The antibody Fv covered a mostly helical surface on a DinB-like domain-containing protein from Chloroflexota. Along the target's final helix, a nonpolar stretch gave way to a cluster of charged side chains, and two loops flanked the site.

Target sequence: MPGPRVAALIAKLEKGQRKTQEILSALSDEQWKQVVYPDPYAWTARDLLAHFLSSEMELLRLVQDVASGGDGAPEGYDYDGFNAAEHRRLAAEAPEALLAALAEARRKTIDWMQSLQEDHLDRLGRHPALGLVTLETLITAMYGHVLFHMRDAQRALA

Starting Fv: VH: EVQLVESGGGLVQPGGSLRLSCAASGFTYKSYFSHWVRQAPGKGLEWLGEIYNENGYRDYADSVKGRFTISADTSKNTAYLQMNSLRAEDTAVYYCARRELTESGFGFLYWGQGTLVTVSS VL: DIQMTQSPSSLSASVGDRVTITCRASQDVYQYLAWYQQKPGKAPKLLIYSANKLQSGVPSRFSGSGSGTDFTLTISSLQPEDFATYYCQQYLYRPFTFGQGTKVEIK

Co-folded model of the target and the binder:
């Protein structure tokens, strides 16, 4: 059983996933093609979903590294280059496939967290964009990242 | 060059109305939030509300809700703040601002110069 | 509404000093915290976004740190042009809210 701090993080990630799935699964074919971030790449709602997937997978790798005593992201991590490469890699994926993949990626994150120790949350590691932070902050940023973008996207799609 | 220019400020009596404009130029994209922020003399900054130009979505701070209305005319690249039932505490410099709607998650990158509204009997 | 509390309200420092300003949010705002500089008679200028990302054209002596509820703006070596008032702002939840400001005066 995870301790109280880990359990609270799991609850946030589960809530965020449920809300994201509810909102995105209700989009029409036309809404999936709507641009939600026009600059610099004219990202559609589909592109944003692909970004959530690639970010989840990379951040899981980094939080696992920090929990094992690693440093997380290297200094000077090129997150823009990573995002651009993943945008191209996922360009042909349909929204339904991306939603299923995101749900699976989040399930893997939560499954891994079941064995996470409370005192590991205080370990320092490097977030690609935030720099040196605690493991707890690295994990909460996974939730905050999706929350922030969903708030913008919902307003753009309204 | 990107610019935001506020206009329409001036002296008004309590209970009066005033309409501010925020003219935008130099922007290349069509989808954006326009925000209004005010600063009373010698005081800090207060966010008042926003409009998303493409669909007219609006939100307001409680301090002005029901009295102020934000609107936009996309064909003129202009946002408006209609202020009604003005009170002395509404005396402030009023700024318009924009936050770029990008995956990078910027704060308010662009600000106008501000326009002074004085509410005095 | 999320309340943003800055400390100190004002400070005096000499050119070359390291200056630290703190900002505390009443609720978790994750990384969605910005810092602005405002000089008298001017509009605010964005310095830092996403808690620690330096806006283009801002001198590298400015830096931001923190996440969640506790944030810091640091000026590593204060310059004469840094005389201004500094504001933090959360931009995750509406209404967006600013700290009360920190006035930095050059001795």
């Amino acid at each position: 059983m995870p301790g109280p701090r880990v359990a609270a993080l799991i609850a946030k990630l589960e809530k965020g996933q449920r809300k994201t799935q509810e909102i995105l699964s209700a989009l029409s074919d036309e809404q999936w093609k709507q641009v939600v971030y026009p600059d610099p790449y004219a990202w559609t709602a589909r592109d944003l979903l692909a970004h959530f997937l690639s970010s989840e997978m990379e951040l899981l790798r980094l939080v696992q590294d920090v929990a094992s005593g690693g440093d997380g992201a290297p200094e000077g991590y090129d997150y823009d280059g990573f995002n651009a490469a993943e945008h191209r890699r996922l360009a042909a994926e349909a929204p339904e496939a991306l939603l299923a993949a995101l749900a699976e990626a989040r399930r893997k994150t939560i499954d891994w967290m079941q064995s996470l120790q409370e005192d590991h949350l205080d370990r320092l590691g490097r977030h690609p964009a935030l720099g040196l932070v605690t493991l707890e902050t690295l994990i909460t940023a996974m939730y905050g990242h999706v929350l922030f973008h969903m708030r913008d996207a919902q307003r753009a799609l309204a | 060059e990107v610019q935001l220019v506020e206009s329409g400020g001036g002296l008004v009596q309590p209970g009066g109305s005033l309409r501010l404009s925020c003219a935008a130029s130099g922007f290349t994209y069509k989808s954006y939030f326009s925000h209004w922020v005010r600063q009373a003399p010698g005081k800090g900054l207060e966010w008042l509300g926003e409009i998303y130009n493409e669909n007219g979505y609006r939100d307001y701070a409680d301090s002005v809700k029901g009295r102020f209305t934000i609107s936009a005319d996309t064909s003129k690249n202009t946002a408006y703040l209609q202020m009604n039932s003005l009170r002395a505490e509404d005396t402030a410099v009023y700024y318009c601002a924009r936050r770029e709607l990008t995956e990078s998650g910027f704060g308010f990158l662009y600000w106008g110069q501000g326009t002074l509204v004085t509410v005095s009997s | 509404d999320i309340q943003m509390t800055q400390s100190p309200s004002s400070l005096s420092a000499s050119v070359g000093d390291r200056v630290t300003i703190t900002c505390r949010a009443s609720q978790d705002v994750y990384q969605y915290l910005a810092w602005y500089q405002q000089k008298p008679g001017k509009a605010p200028k964005l310095l830092i976004y996403s808690a620690n990302k330096l806006q283009s054209g801002v001198p590298s002596r400015f830096s931001g740190s923190g996440s969640g509820t506790d944030f810091t703006l640091t000026i590593s070596s204060l310059q004469p042009e840094d005389f201004a008032t500094y504001y933090c702002q959360q931009y995750l939840y509406r209404p967006f809210t600013f700290g009360q400001g920190t006035k930095v005066e050059i001795k």

The light chain lay over the target's Gly144, Leu147 and Phe148 and reached the loop at Leu130. The heavy chain met the target's Asp152, Arg155 and Ala156, along with the loop from Tyr37 to Asp39. Numbering is sequential along each chain, and residues without a chain label belong to the target. All structures and outcomes were computed, and none was confirmed by experiment. Each variant was built on, and compared with, the best design to that point, called the working design.

The first variant, heavy-chain Tyr52→Glu in CDR-H2, gave a large predicted loss. The tyrosine had rested against the target's Ala156, and with glutamate there the complex could not be modelled with confidence. An alanine offers only a methyl group, which suits an aromatic face but would do little to repay a carboxylate for shedding its water.

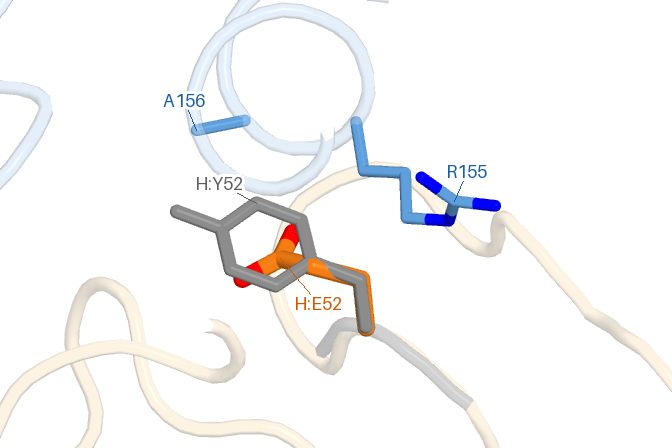
Heavy-chain Tyr52→Glu is overlaid on the earlier pose near Arg155 and Ala156, with the old side chain gray, the new one orange and target residues blue. In every panel, a dashed line is a polar contact in that particular model; a bond that most other predictions lack is treated as absent in the text.

With heavy-chain Thr102→His + light-chain Tyr32→Ser, in CDR-H3 and CDR-L1, the modelled interface deteriorated sharply. The threonine had lain against the target's Asp39, and the tyrosine had covered Gly144 and Phe148. No reliable pose emerged. Histidine may have crowded the target loop, or serine may have left the helix uncovered, but the pairing could not separate these effects.

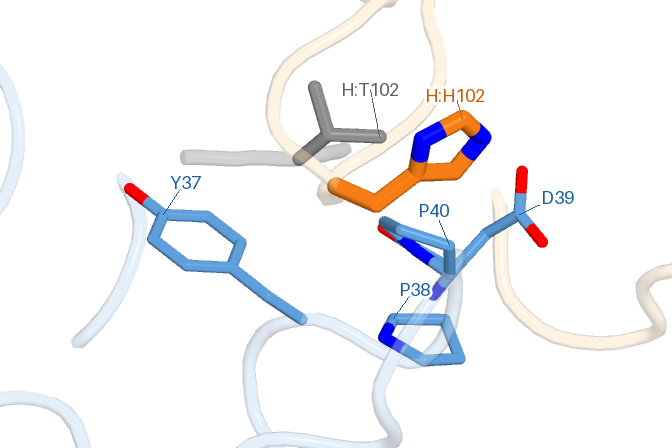
Heavy-chain Thr102→His is superimposed on the earlier pose beside target residues Tyr37 to Pro40.

Heavy-chain Thr102→Tyr, made alone, came out far behind in the prediction. The threonine's contact with Asp39 gave way to an uncertain placement of the whole antibody. Here a single swap was responsible, suggesting that this part of CDR-H3 had too little room for a ring beside the target loop.

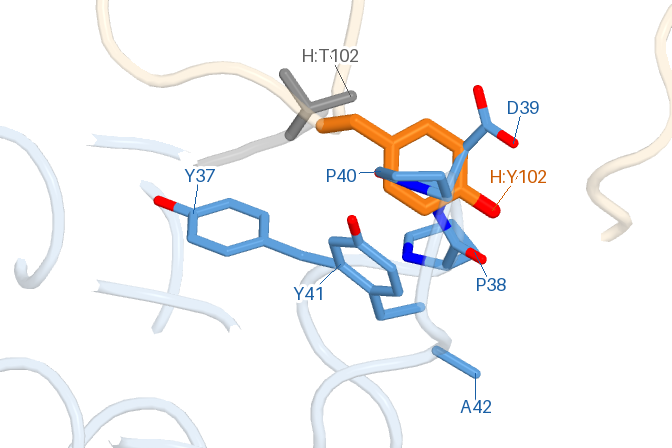
Heavy-chain Thr102→Tyr is laid onto the earlier pose alongside target residues Tyr37 to Ala42.

Predicted affinity was much lower for heavy-chain Arg99→Lys, also in CDR-H3. The arginine had formed a salt bridge with the target's Asp152, whereas the lysine variant yielded no trustworthy structure. Since the positive charge was retained, geometry probably mattered: arginine reaches farther, and its flat guanidinium group can engage both oxygens of a carboxylate.

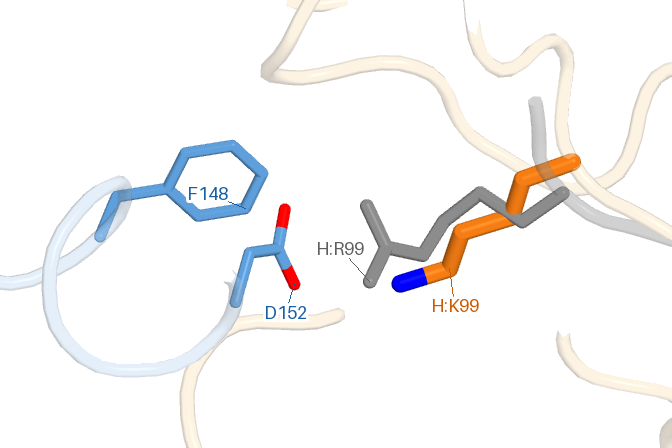
Heavy-chain Arg99→Lys is placed on the earlier pose with the target's Phe148 and Asp152.

Light-chain Tyr32→Phe + Leu92→Ile, in CDR-L1 and CDR-L3, left the prediction essentially unchanged and was not kept. The phenylalanine covered Gly144 and Phe148 as the tyrosine had, and the isoleucine inherited the leucine's contacts with Leu147 and Phe148. This patch seemed to ask for nonpolar cover, without requiring the tyrosine hydroxyl or a particular branching pattern.

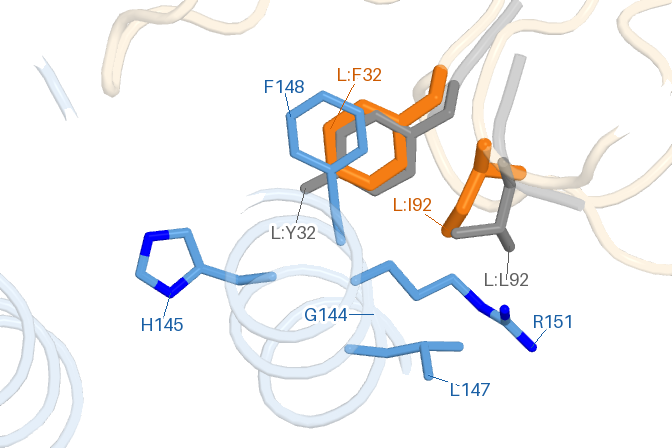
Light-chain Tyr32→Phe + Leu92→Ile is shown against the target's Gly144, Leu147 and Phe148.

In CDR-L2, light-chain Asn52→Asp brought a large predicted loss. The asparagine had leaned on the target's Leu130 and hydrogen-bonded to its backbone, but the aspartate variant found no dependable pose. The two side chains are nearly identical in shape, so the likely problem was a negative charge placed against a leucine and its backbone carbonyl.

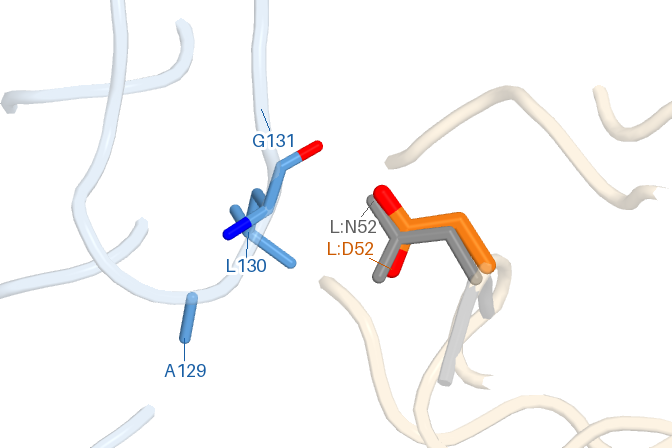
Light-chain Asn52→Asp is shown beside the target's Ala129, Leu130 and Gly131.

Heavy-chain Tyr52→Glu + Glu103→Leu, spanning CDR-H2 and CDR-H3, fell far behind in the prediction. The original glutamate had lain against Tyr37 and Trp43, close to the like-charged Asp80, with its backbone hydrogen-bonded to His149. The variant's placement was uncertain. Removing the tyrosine's cover of Ala156 in this same way had already been damaging alone, so the result said little about the leucine beyond its failure to compensate.

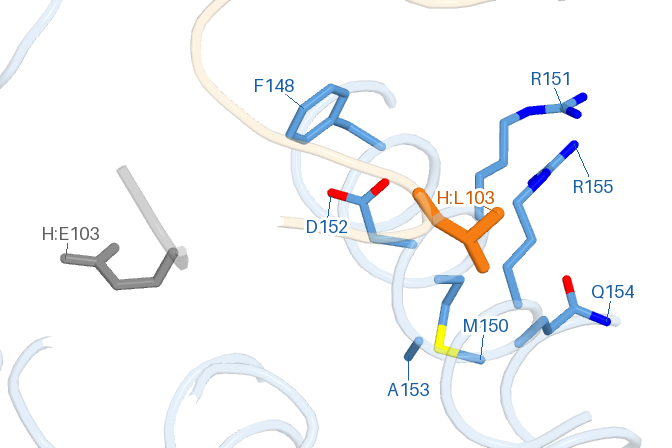
Heavy-chain Glu103→Leu is overlaid on the earlier pose, with the target's Phe148, Arg151, Asp152 and Arg155 among the residues drawn.

With heavy-chain Thr102→Ser, the modelled interface improved greatly, and this variant became the working design. Where threonine had pressed on Asp39, serine only grazed Tyr37, Asp39 and His149. Elsewhere, light-chain Tyr93 picked up a contact with Leu147. The contacts alone hardly explained so large an effect, but taken with the tyrosine result, they suggested a tight spot where losing a methyl group let CDR-H3 settle more easily.

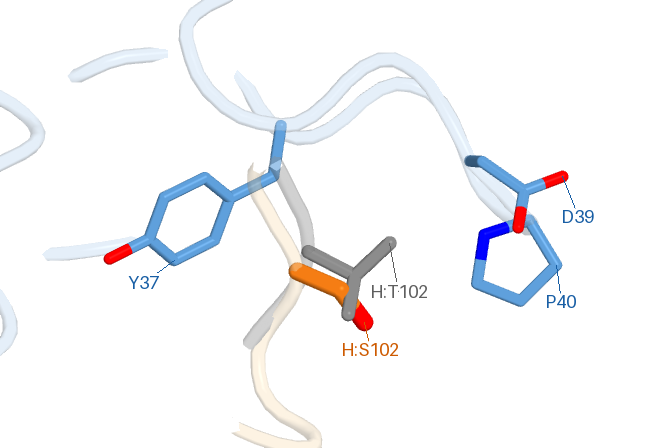
Heavy-chain Thr102→Ser is shown next to the target's Tyr37, Asp39 and Pro40.

Heavy-chain Glu100→Tyr + Ser104→Asp, both in CDR-H3, came out about level in the prediction and was set aside. The glutamate had been near the like-charged Asp39, and its replacement made no lasting contact. The new aspartate, replacing a serine that had stayed clear of the target, approached Asp80. One repulsion was apparently traded for another. Heavy-chain Glu103 also gained a hydrogen bond to His51, while light-chain Tyr93 lost touch with Leu147.

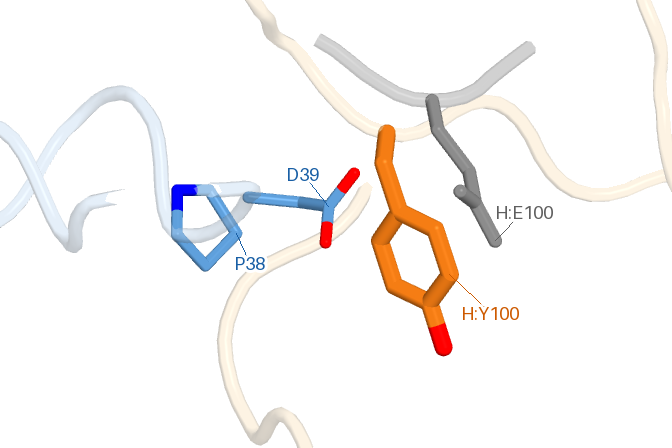
Heavy-chain Glu100→Tyr is shown near the target's Pro38 and Asp39.

Heavy-chain Ser104→Asp by itself produced a large predicted loss. The serine had made no regular contact to lose, yet the variant could not be placed reliably. The added charge was the probable cause, since CDR-H3 already held two glutamates near the target's Asp39 and Asp80. In the preceding variant, heavy-chain Glu100→Tyr had evidently offset this swap, perhaps by keeping the loop's net charge constant.

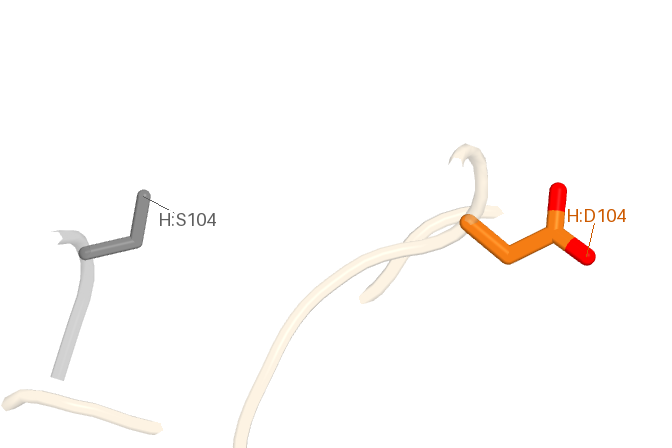
Heavy-chain Ser104→Asp is laid onto the earlier pose, with no target residue close enough to draw.

Predicted affinity was higher for heavy-chain Leu101→Ser + light-chain Tyr30→Leu, in CDR-H3 and CDR-L1, and both swaps entered the working design. The old leucine had touched Tyr37 and Asp152, whereas the serine sat against Pro38. On the light chain, the tyrosine had spanned Thr140, Tyr143 and Gly144, and its replacement kept only Gly144. Meanwhile, heavy-chain Tyr32 gained contact with Pro38 and a hydrogen bond to Asp39, and heavy-chain Phe33 reached Asp152. Smaller side chains may have let CDR-H1 move closer, although neither swap could be credited individually.

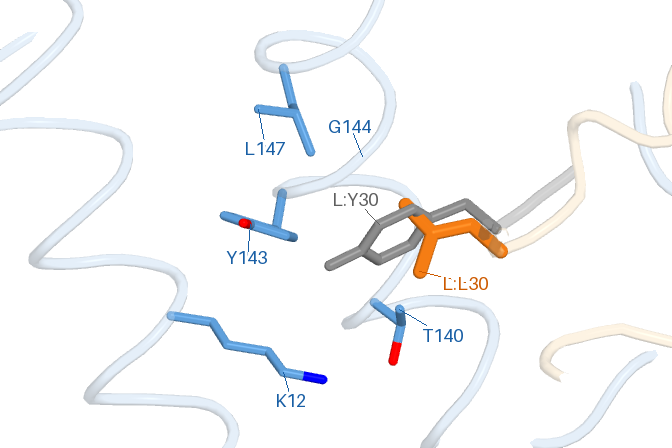
Light-chain Tyr30→Leu is shown with the target's Lys12, Thr140, Tyr143, Gly144 and Leu147.

The modelled interface deteriorated markedly with heavy-chain Glu54→Arg + light-chain Lys53→Ser, in CDR-H2 and CDR-L2. The glutamate had made no consistent contact, and the arginine merely brushed Val35. The lysine had hydrogen-bonded to Tyr79 and the backbone of Ala129, bonds that the short serine did not maintain. Heavy-chain Ser31 also lost Pro38, and heavy-chain Tyr32 lost its bond to Asp39, despite new contacts from heavy-chain Tyr29 and Glu103 to that loop. Losing the lysine's reach was a plausible cause, but the arginine could have contributed.

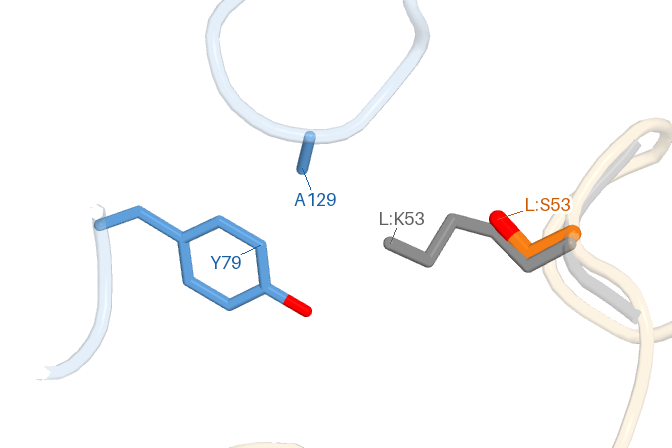
Light-chain Lys53→Ser is shown beside the target's Tyr79 and Ala129.

Heavy-chain Phe33→Asp, in CDR-H1, came out behind in the prediction. The ring had lain against both Asp152 and Arg155, while the aspartate scarcely reached Arg155. A salt bridge between light-chain Arg94 and Asp152 also disappeared, and new contacts with Ala158, Asp39 and Tyr37 did not make up the difference. An aromatic face can lie along an arginine without repelling the neighbouring aspartate, which probably made it the better partner for this mixed pair of charges.

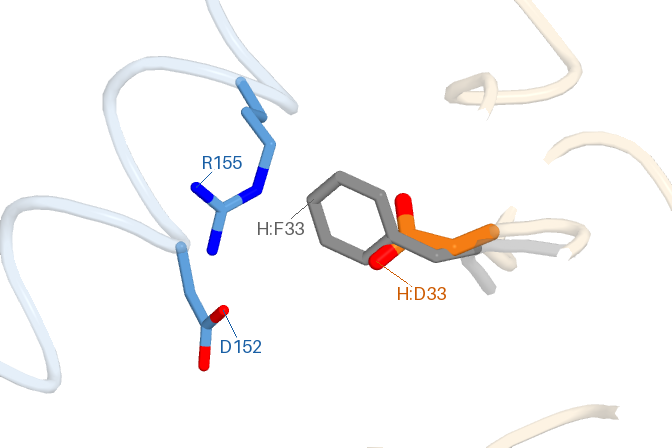
Heavy-chain Phe33→Asp is shown facing the target's Asp152 and Arg155.

Heavy-chain Ser31→Asn + light-chain Asn52→Ser, in CDR-H1 and CDR-L2, made little predicted difference and was not adopted. The new asparagine kept the serine's contact with Pro38, while the light chain gave up its hydrogen bond to the Leu130 backbone. That bond thus appeared dispensable, supporting the idea that the earlier aspartate at this light-chain position had suffered from its charge.

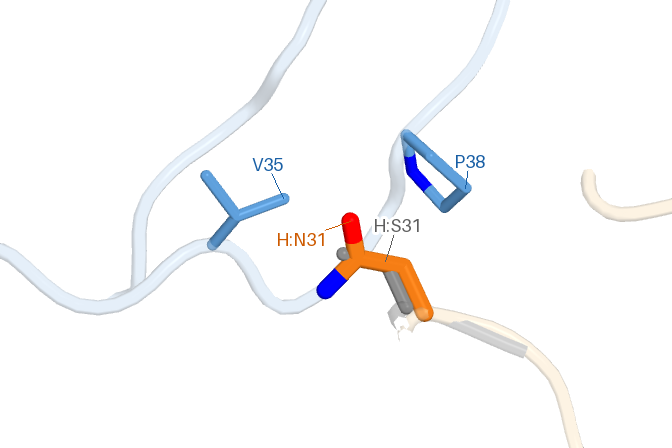
Heavy-chain Ser31→Asn is shown near the target's Val35 and Pro38.

Predicted affinity held steady with light-chain Leu92→Phe in CDR-L3, so the working design kept its leucine. The ring retained Phe148 and exchanged Leu147 for Gly144, and the residue's backbone hydrogen-bonded to Arg151. Heavy-chain Tyr32, Arg98 and Ser101 made new contacts with Asp39, the arginine through a salt bridge, while light-chain Asn52 lost its bond to Leu130. The patch seemed to accept a larger nonpolar group without rewarding it.

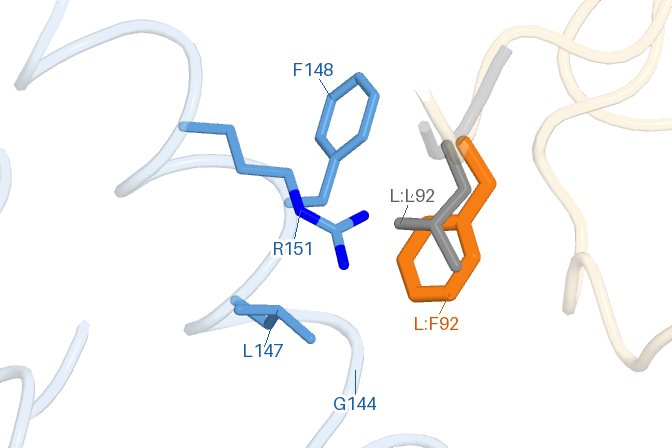
Light-chain Leu92→Phe is shown among the target's Gly144, Leu147, Phe148 and Arg151.

For heavy-chain Glu103→Pro + light-chain Asn52→Ser, the modelled interface was about as good as before, and neither swap was retained. The glutamate had touched Trp43 and His51 and hydrogen-bonded to Asn83, at the price of lying near Asp80. Proline sat against Tyr37 and Trp43 and preserved the backbone hydrogen bond to His149, while the light-chain serine only skimmed Leu130 in place of bonding to it. Relief of charge repulsion may have balanced the lost polar contacts.

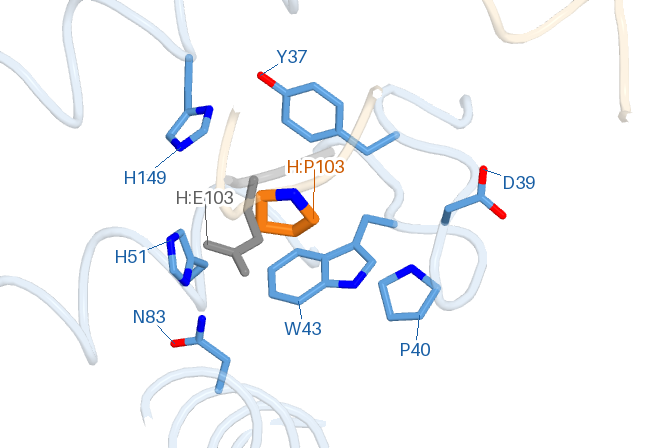
Heavy-chain Glu103→Pro is shown with the target's Tyr37, Trp43, His51, Asn83 and His149.

Light-chain Leu92→Lys led to a large predicted loss. The leucine had nestled against Leu147 and Phe148, and without it no convincing pose was obtained. Isoleucine and phenylalanine had both been tolerated here, so the likely difficulty was burying a positive charge on a nonpolar patch, close to the target's own Arg151.

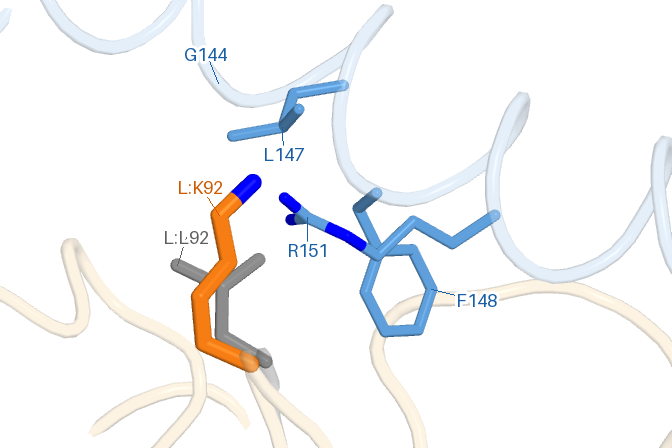
Light-chain Leu92→Lys is superimposed on the earlier pose near the target's Gly144, Leu147, Phe148 and Arg151.

The best design overall carried heavy-chain Leu101→Ser + heavy-chain Thr102→Ser + light-chain Tyr30→Leu. It came out far ahead of the starting antibody in the prediction, with a confidently modelled interface.

Final Fv: VH: EVQLVESGGGLVQPGGSLRLSCAASGFTYKSYFSHWVRQAPGKGLEWLGEIYNENGYRDYADSVKGRFTISADTSKNTAYLQMNSLRAEDTAVYYCARRESSESGFGFLYWGQGTLVTVSS VL: DIQMTQSPSSLSASVGDRVTITCRASQDVLQYLAWYQQKPGKAPKLLIYSANKLQSGVPSRFSGSGSGTDFTLTISSLQPEDFATYYCQQYLYRPFTFGQGTKVEIK

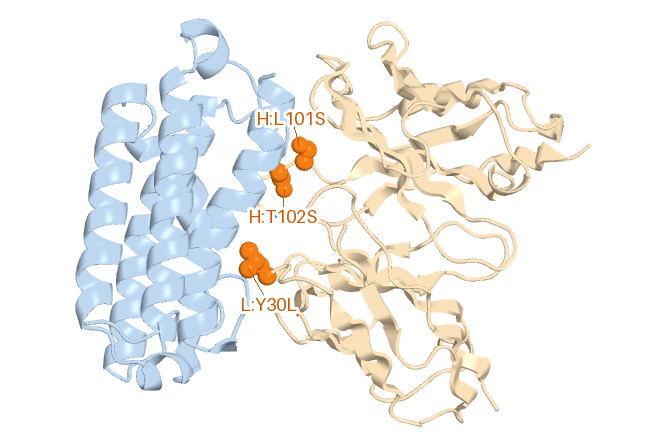
The final complex is shown with the target pale blue, the binder pale orange and the side chains that differ from the start as orange spheres.

On this target, the predictions favored nonpolar cover over Gly144, Leu147 and Phe148, supplied by an aromatic ring at light-chain 32 and leucine, isoleucine or phenylalanine at light-chain 92. Farther along the helix, they favored arginine at heavy-chain 99 for Asp152, and aromatic residues at heavy-chain 33 and 52 against Arg155 and Ala156. In the final model, light-chain Arg94 also paired with Asp152, and heavy-chain Glu50 and Asp59 with Arg155, though these were never varied.

Beside the target loop at Tyr37 to Asp39, the predictions favored small side chains, most clearly serine at heavy-chain 102. Serine at heavy-chain 101 and leucine at light-chain 30 were supported only as a pair, and the case for keeping light-chain Lys53 near Tyr79 also rested on a double swap. The changes to avoid were a bulky ring at heavy-chain 102, lysine in place of heavy-chain Arg99, extra negative charge in CDR-H3, acidic residues at heavy-chain 33 or 52 or light-chain 52, and a positive charge at light-chain 92.